User: I'm designing a minibinder of 89 residues against the restriction endonuclease domain-containing protein from Oscillatoriaceae. The site is awkward: exposed strands put arginines and a lysine right beside tryptophan, tyrosine and leucine, so a binder has to answer positive charge and cover greasy surface at once. Here are the sequences.
Target sequence: MLFVAVDLYIRTTKGNYRSGTELFSRVPYVYEKLKVKDDRFWVIEVCHYAKSSLNSDRDPVASVLVLRY
Starting binder: MKVKVLDDEPDLKIKEVKAKNLAAYMGYAVDPDDPELVHLVFRVSRFDEDEEDDEDIGETLERLEMIVPKEEADKALENLIKYVEELAQ

This is the structural model for those sequences.
């Protein structure tokens, strides 16, 4: 299985919400579009986690901040 | 100056602007829960002329994210494009 775990944060007009962890074939690039089930997102920020900050190979390797549209 | 339209949908517009040693990304997304508003996003970076090494990452000059009325969004993008052009001069 060639997937990486990525934390998903959604920015709305009312605040930021952590939606959960999603699996992608790679960490999305900033300004890419994502589709998760029926939701569409636009990535506006990517934060890569350092390996030293991970406790497990299953841990998310990055987070993305997205706008739903 | 080169303006590239990366996406042009009713609810999502994304543009890339390049001028001299500047690269900018800008756009807006219509909030589906509050469609009278958009999230306007902008970032421009500049490569230091004294550091022309191809391994250097450009310096982010400005980053802007704000919520604006949808009817003002296209004009706001046009103003940001003009701003990038002014920075490049």
């Amino acid at each position: 299985m060639l997937f990486v775990a990525v934390d998903l944060y959604i920015r709305t007009t009312k605040g930021n919400y952590r939606s959960g962890t999603e699996l992608f074939s790679r960490v999305p690039y900033v300004y890419e579009k994502l589709k998760v089930k029926d939701d569409r997102f636009w990535v506006i920020e990517v934060c890569h986690y350092a390996k030293s900050s991970l406790n497990s190979d299953r841990d998310p390797v990055a987070s993305v901040l997205v706008l739903r549209y | 100056m080169k303006v590239k339209v990366l996406d042009d949908e009713p609810d999502l517009k994304i543009k890339e602007v390049k001028a001299k040693n500047l690269a900018a990304y800008m756009g807006y997304a219509v909030d589906p829960d509050d469609p009278e508003l958009v999230h306007l996003v902008f970032r421009v970076s500049r490569f230091d002329e004294d550091e022309e090494d191809d391994e250097d990452i450009g310096e982010t000059l400005e980053r802007l994210e704000m919520i604006v009325p949808k009817e003002e969004a296209d004009k706001a993008l046009e103003n940001l494009i003009k701003y990038v052009e002014e920075l490049a001069q």

Expert: Then charge and shape have to be handled together. In the starting model, the binder's acids face the target's basic residues: D7 and E9 pair with K33, E9 and D11 with R40, D33 with R68, and E65 with R11. Between them, the binder's L12, I14 and V41 cover the target's W42 and its neighbors, while A29 and H39 sit against L67. One caution covers everything below: both the structures and the verdicts on binding are computed, and no experiment has measured any of them.

User: Start with Y25 on the binder's third strand, whose ring lies against the target's Y31. I need a binder at least as good as the running best, which for now is the starting design. Does the Y25H mutant clear that bar?

Expert: Yes, it is predicted to match it, though not to beat it, so the starting design stays as the running best. H25 still rests against Y31, while the binder's R43 loses its own contact there. Histidine is smaller and more polar than tyrosine but still aromatic, which may be why the exchange costs so little.

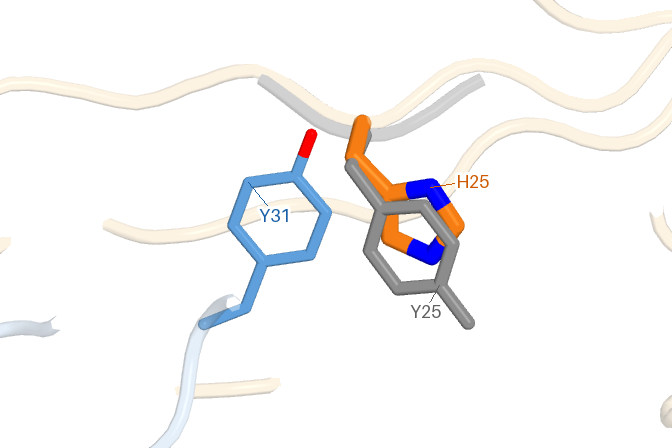
Y25H beside the target's Y31, with the old side chain in gray, the new one in orange and the target residue in blue. Throughout, dashed lines are the polar contacts of just the one model drawn; the discussion ignores those that don't recur across predictions.

User: E55 sits in a binder loop and has no steady contact with the target. Would E55P disrupt binding to the target?

Expert: Yes, binding is predicted to be badly disrupted, and the mutation is dropped. The model no longer places the binder reliably on the site. No lost contact can account for that, since E55 had none to lose. Proline restricts the backbone, so the likelier harm is to the loop's own shape.

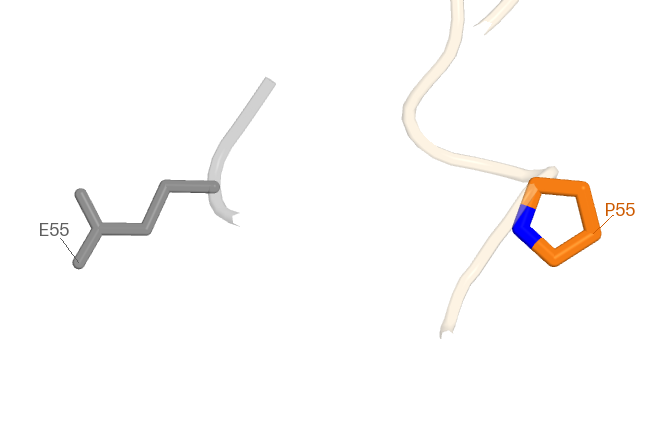
E55P laid onto the earlier design's pose, with no target residue close enough to be drawn.

User: V30 is in the loop after strand 3, only grazing the target's R68 and Y69. Is the V30A mutant going to bind the target worse?

Expert: Yes, far worse by prediction, so V30 stays. The mutant has no dependable placement on the target. Alanine removes some greasy bulk, but such slight contacts don't explain so large a drop.

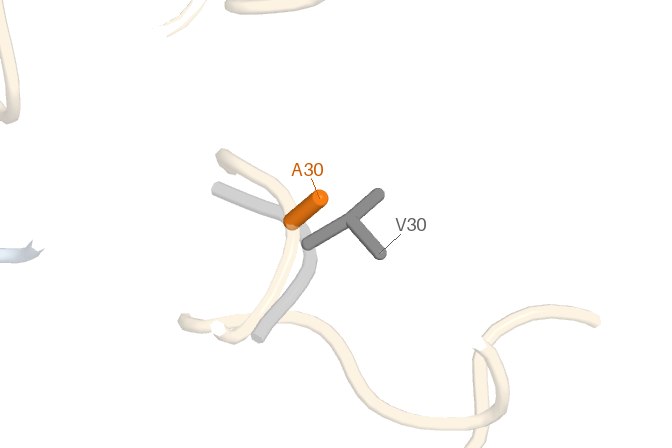
V30A laid onto the earlier design's pose, with no target residue close enough to be drawn.

User: Now H39, on the binder's fourth strand, where it touches the target's T12, T13 and L67. Kindly let me know what you would expect H39I to do to the strength of binding, if anything.

Expert: Probably strengthen it: the mutant is predicted to be better, and it becomes the running best. I39 keeps all three contacts and adds R11, and the binder's L37 now reaches T13 as well. Isoleucine is greasier than histidine, which plausibly suits a spot beside L67.

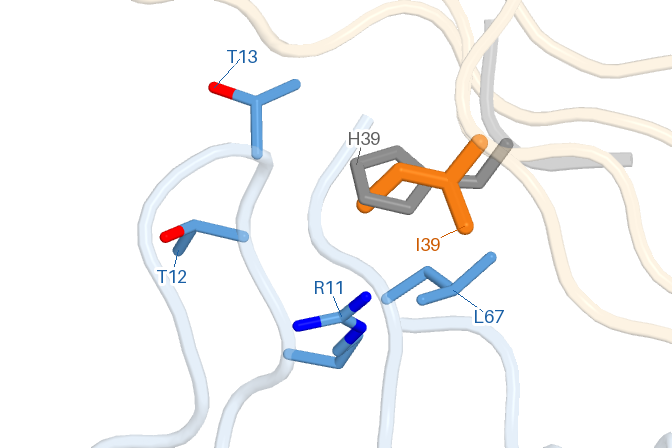
H39I with the target's R11, T12, T13 and L67.

User: So I39 is carried forward from here. G27, on strand 3, makes only light contact with the target's W42. If I introduce G27V, does binding go down?

Expert: Yes, it is predicted to drop a long way, and G27 is kept. The model finds no trustworthy arrangement of the two proteins. Valine adds a branched side chain where there was none, so crowding near W42 is a reasonable suspicion.

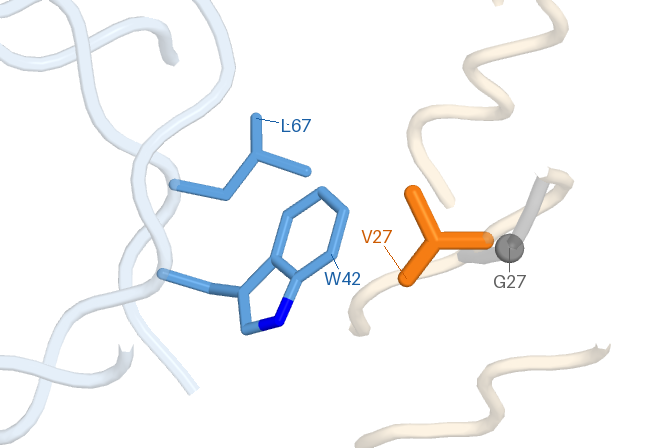
G27V near the target's W42 and L67.

User: R43 is on strand 4, at the edge of the target's Y31, and its contact there is slight. I need a binder at least as good as the running best. Does the R43K mutant clear that bar?

Expert: Yes, it comes out level in the predictions, so nothing is gained and R43 stays. K43 meets Y31 just as lightly. The mutation keeps a long, positively charged side chain, and the contact was a minor one to begin with, so a neutral result is unsurprising.

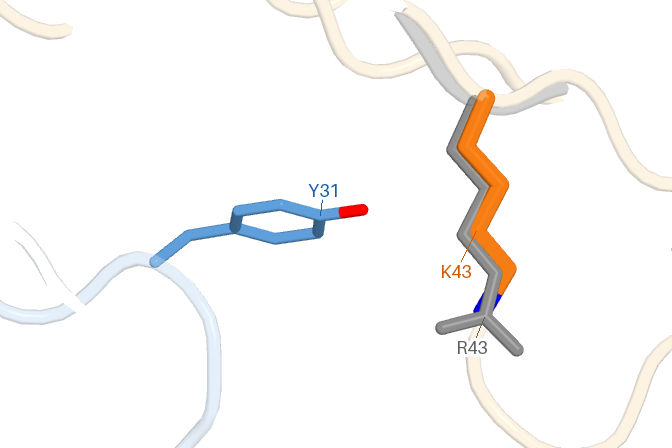
R43K beside the target's Y31.

User: Back to position 39, where I39 now touches R11, T12, T13 and L67. Would I39M disrupt binding to the target?

Expert: Yes, to a degree: the mutant is predicted to be worse than the running best, so I39 remains. M39 holds on to R11 and L67 but loses both threonines. Elsewhere, D7 no longer lies against K33 and E9 loses its salt bridges to K33 and R40, while A29 gains Y69 and E55 gains the target's Y29. Methionine is greasy too, but longer and more flexible, and it may fill this spot less well.

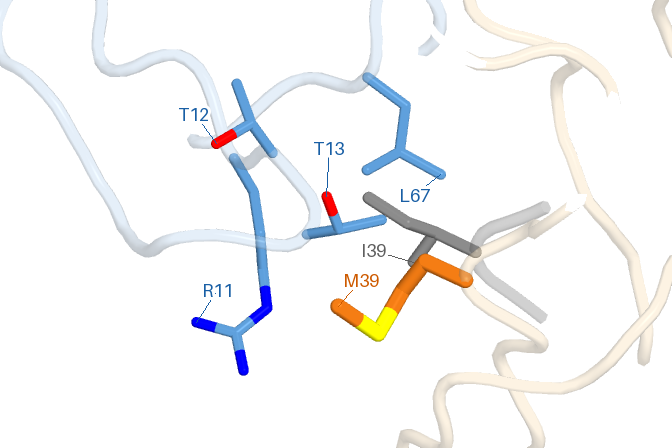
I39M with the target's R11, T12, T13 and L67.

User: L12, on the binder's second strand, sits among the target's K33, W42 and Y69. Is the L12M mutant going to bind the target worse?

Expert: Yes, much worse by prediction, and L12 is retained. M12 still reaches W42 and Y69 but not K33, and the binder's E9 drops its salt bridge to K33. Methionine's flexible chain may cover this patch less firmly than leucine, though the lost contacts look modest beside the size of the fall.

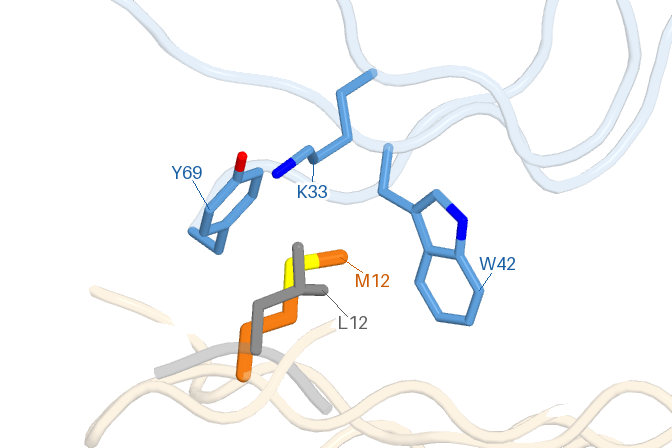
L12M with the target's K33, W42 and Y69.

User: D7 is on strand 1, lying against the target's K33 and forming a salt bridge with it. Kindly let me know what you would expect D7Q to do to the strength of binding, if anything.

Expert: Probably weaken it. The prediction is plainly worse, so D7 stays in the running best. Q7 still touches K33, but the salt bridge is gone, and so is the one between E9 and R40. Glutamine is polar but uncharged, so it can't offset the lysine's positive charge, which likely accounts for at least part of the loss.

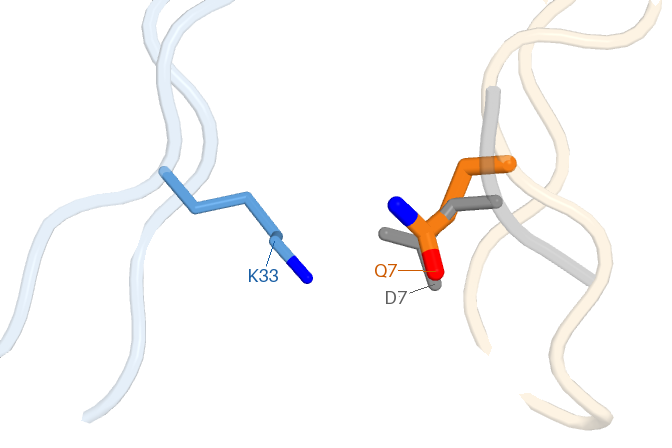
D7Q facing the target's K33.

User: What about a small polar residue at position 39, in place of the isoleucine that touches R11, T12, T13 and L67? If I introduce I39S, does binding go down?

Expert: Yes, it is predicted to fall sharply, and I39 is kept again. S39 touches only L67. L37 loses T13 and E9 loses its salt bridge to K33, while A29 picks up Y69. Serine is too small and too polar to replace isoleucine's greasy surface, which fits the steep decline.

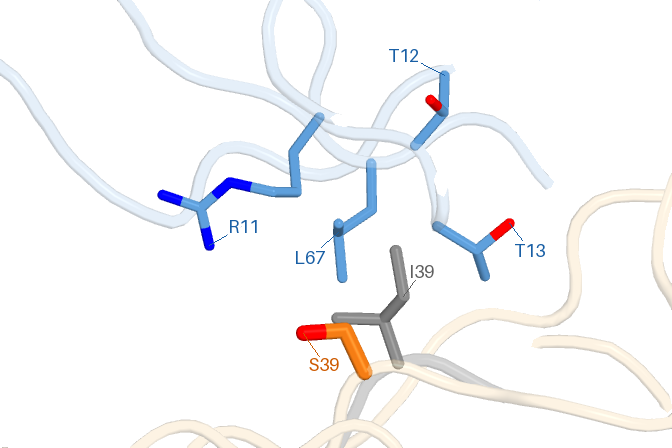
I39S with the target's R11, T12, T13 and L67.

User: D31, in the loop after strand 3, forms a salt bridge with the target's R68. I need a binder at least as good as the running best. Does the D31Y mutant clear that bar?

Expert: No, it is predicted to fall far short, so D31 stays. The model can't settle on a way for this mutant to dock. Tyrosine gives up the negative charge that answered R68 and brings in a large ring; either change could do harm, and this result doesn't separate them.

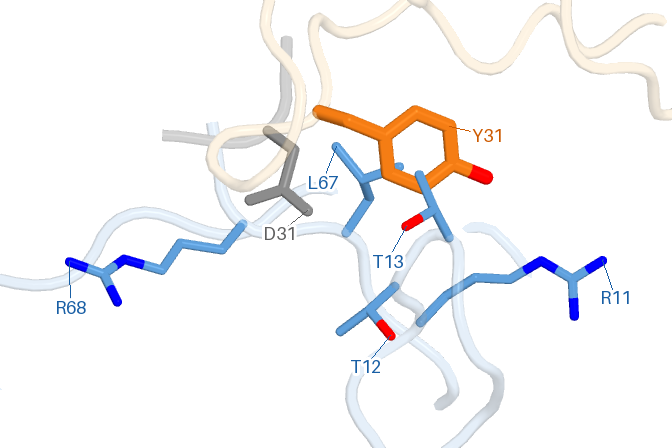
D31Y near the target's R11, T12, T13, L67 and R68.

User: A29 is a small residue on strand 3, resting against the target's L67. Would A29M disrupt binding to the target?

Expert: Yes, severely, according to the predictions, and A29 is left in place. No convincing bound arrangement comes back. More greasy surface might seem welcome next to a leucine, but methionine is much larger than alanine, and there may be no room for it.

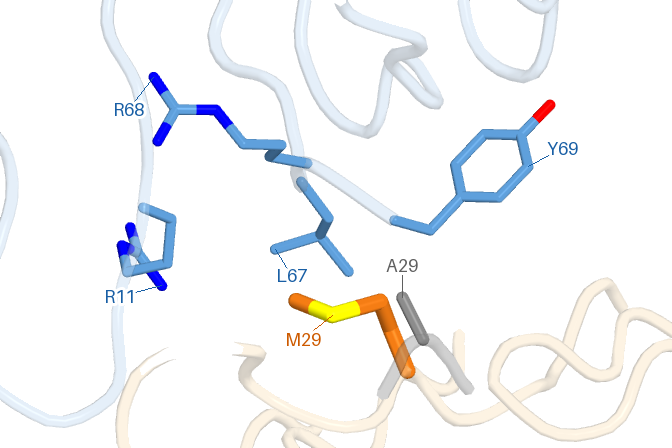
A29M near the target's R11, L67, R68 and Y69.

User: P32 is in the same loop as D31, against the target's R68 and Y69. With an arginine so close, is the P32D mutant going to bind the target worse?

Expert: Yes, worse by prediction, so the running best keeps P32. D32 does form a salt bridge with R68, but the neighboring D33 loses the one it had, and position 32 no longer touches Y69. The new charge seems to replace an existing interaction with R68 rather than add to it, at the price of the contact with Y69.

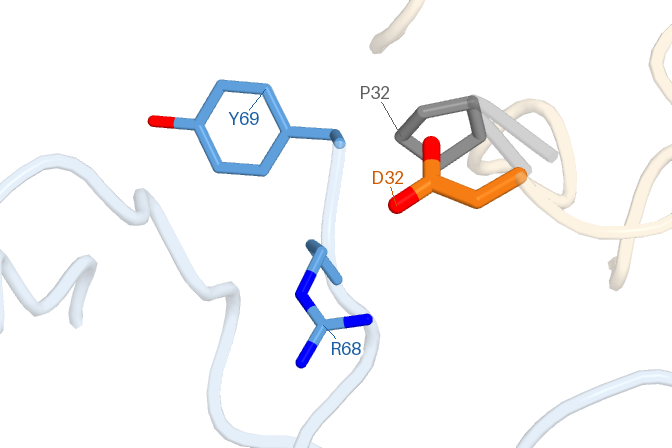
P32D with the target's R68 and Y69.

User: Let me return to Y25, still against the target's Y31 in the running best. Kindly let me know what you would expect Y25F to do to the strength of binding, if anything.

Expert: Probably nothing: the mutant is predicted to be about as good, and Y25 stays. F25 keeps its place against Y31, and E65 loses some of its contact with R11. Phenylalanine is tyrosine without the hydroxyl, so that group doesn't appear to matter much here.

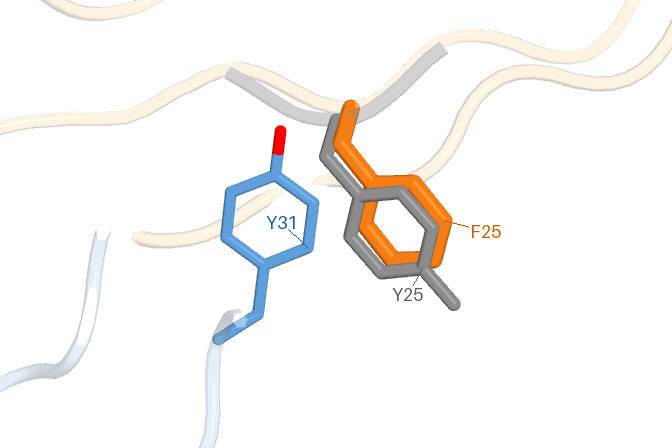
Y25F beside the target's Y31.

User: And a charged side chain at A29, the small residue against L67? If I introduce A29K, does binding go down?

Expert: Yes, the predicted drop is large, and A29 survives once more. The model again gives no reliable placement. Lysine is long, like the methionine tried here, so size is a plausible shared problem. Its positive charge, close to the target's R40 and R68, may add to the trouble.

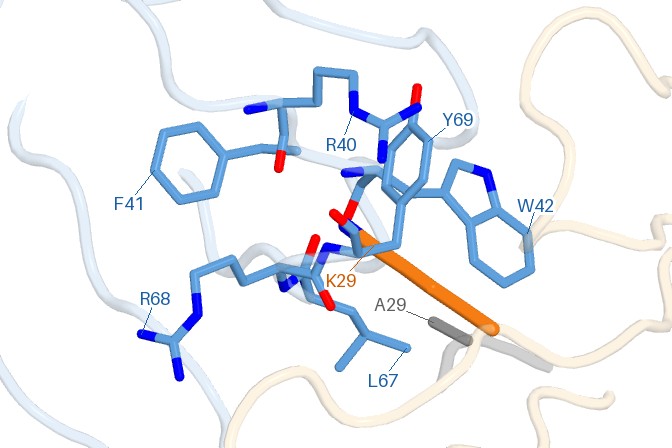
A29K laid onto the earlier design's pose, near the target's R40, F41, W42, L67, R68 and Y69.

User: E65, on the binder's fifth strand, lies against the target's R11 and forms a salt bridge with it. I need a binder at least as good as the running best. Does the E65S mutant clear that bar?

Expert: Yes, it is predicted to draw level, without improving on it, so E65 is retained. S65 makes a hydrogen bond to R11 in place of the salt bridge. D7 also loses its packing against K33, and E9 its salt bridges to K33 and R40, so the contact list alone would have suggested a loss. A small polar group at 65 may be enough to satisfy R11.

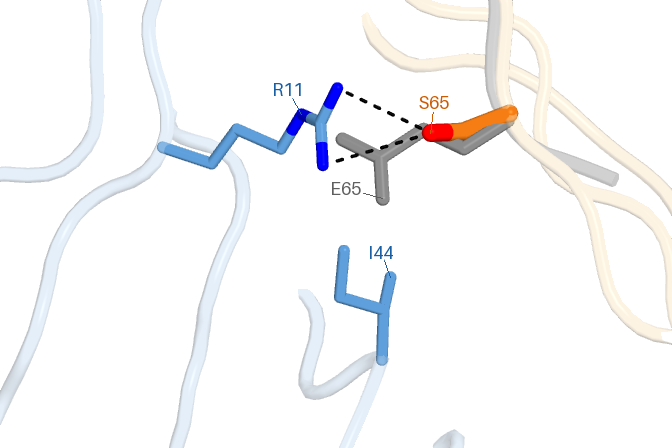
E65S with the target's R11 and I44.

User: I14 is on strand 2, flat against the target's W42. Would I14L disrupt binding to the target?

Expert: Yes, somewhat: the mutant is predicted to be worse, and I14 stays. Oddly, L14 touches Y31 as well as W42, so it gains a contact and still loses ground. The contacts don't explain that. The two side chains are equally greasy and differ only in shape, so fit is the most one could suspect.

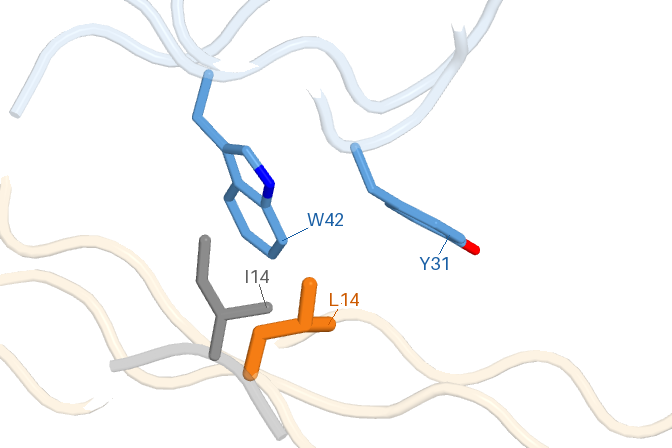
I14L with the target's Y31 and W42.

User: Back to E65 and its salt bridge with R11. Is the E65R mutant going to bind the target worse?

Expert: Yes, far worse by prediction, and E65 remains. The bound arrangement can no longer be modelled with any confidence. Arginine here would set positive charge against the target's R11, and repulsion is the likely reason. Neutral serine was tolerated at this position, so it seems to be the reversed charge, not merely the missing glutamate, that hurts.

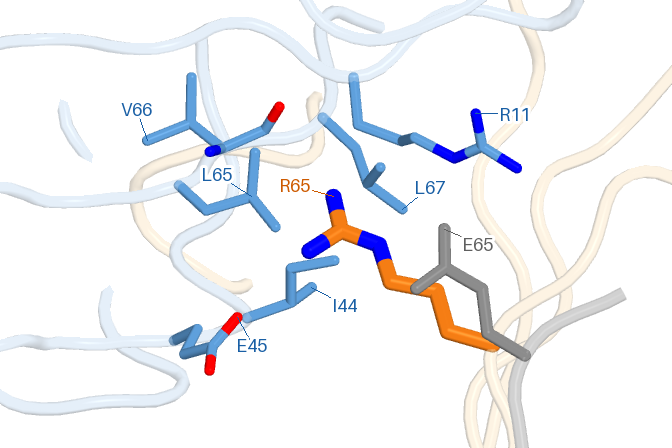
E65R laid onto the earlier design's pose, near the target's R11, I44, E45, L65, V66 and L67.

User: Y25H made no difference in the starting design, but position 39 was histidine then and is isoleucine now. Y25 still lies against Y31. Kindly let me know what you would expect Y25H to do to the strength of binding in this background, if anything.

Expert: Probably strengthen it: this time the mutant is predicted to be better, and it becomes the running best. H25 stays against Y31, and D31 now also packs against R68. On the other side of the ledger, E9 loses its salt bridge to R40, P32 its contact with R68, and L37 its contact with T13. That balance doesn't explain the gain. The background differs only at position 39, so the benefit may depend on I39, but how is unclear.

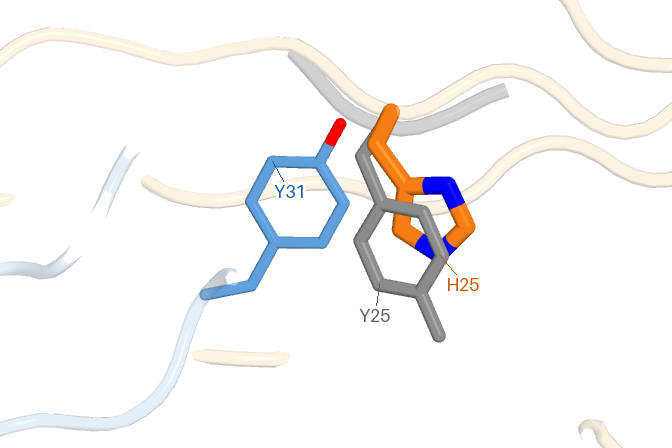
Y25H, in the background carrying I39, beside the target's Y31.

User: So which design is the best overall, and how far has it come?

Expert: It is this last one, which carries two mutations relative to the start, H39I and Y25H. It is predicted to bind far better than the starting design.
Final binder: MKVKVLDDEPDLKIKEVKAKNLAAHMGYAVDPDDPELVILVFRVSRFDEDEEDDEDIGETLERLEMIVPKEEADKALENLIKYVEELAQ

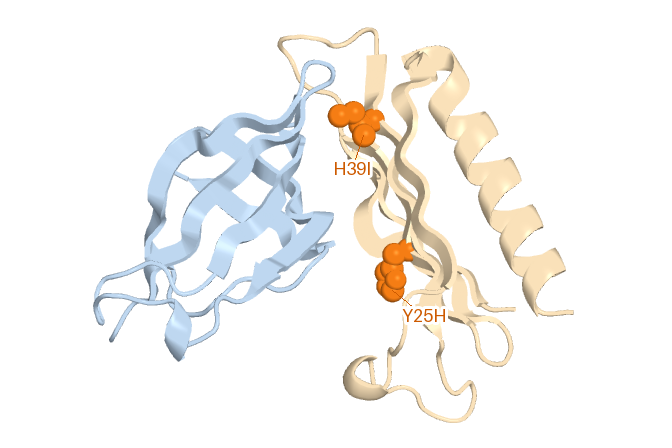
The whole final complex, with the target in pale blue, the binder in pale orange, and the side chains changed from the start, at positions 25 and 39, as orange spheres.

User: What does this target want from a binder, then?

Expert: The predictions favor a greasy center with negative charge around it. At the center, the binder's L12, I14 and V41 cover W42 and its surroundings, and I39 lies along R11, T12, T13 and L67. Position 39 is the clearest lesson: isoleucine is favored over histidine, methionine and serine, so it wants a compact, branched, greasy side chain. Leucine at 12 and isoleucine at 14 each outdo the one close relative tried there, which suggests that shape counts as well as greasiness.

User: And the charges?

Expert: Keep acids facing the basic residues. In the final model D7 pairs with K33, D11 with R40, D31 and D33 with R68, and E65 with R11. Neutralizing D7 is predicted to hurt. Position 65 is more forgiving, accepting serine but not arginine. An extra acid isn't automatically useful, though: at 32, proline beside Y69 is favored over aspartate. D11, D33 and V41 were never varied, so their importance is inferred from contacts alone.

User: Where is there freedom, and what should I avoid?

Expert: Position 25 wants an aromatic ring against Y31. Tyrosine and phenylalanine look equivalent, and histidine is preferred once I39 is present. Position 43 takes arginine or lysine equally well. Avoid bulk at A29, where both larger residues fail, and be wary of it at G27, where valine does. Keep D31 rather than tyrosine, V30 rather than alanine, though the reason for the latter is unclear, and don't put proline at 55. That last position touches nothing on the target, a reminder that a binder must hold its own shape before its contacts can count.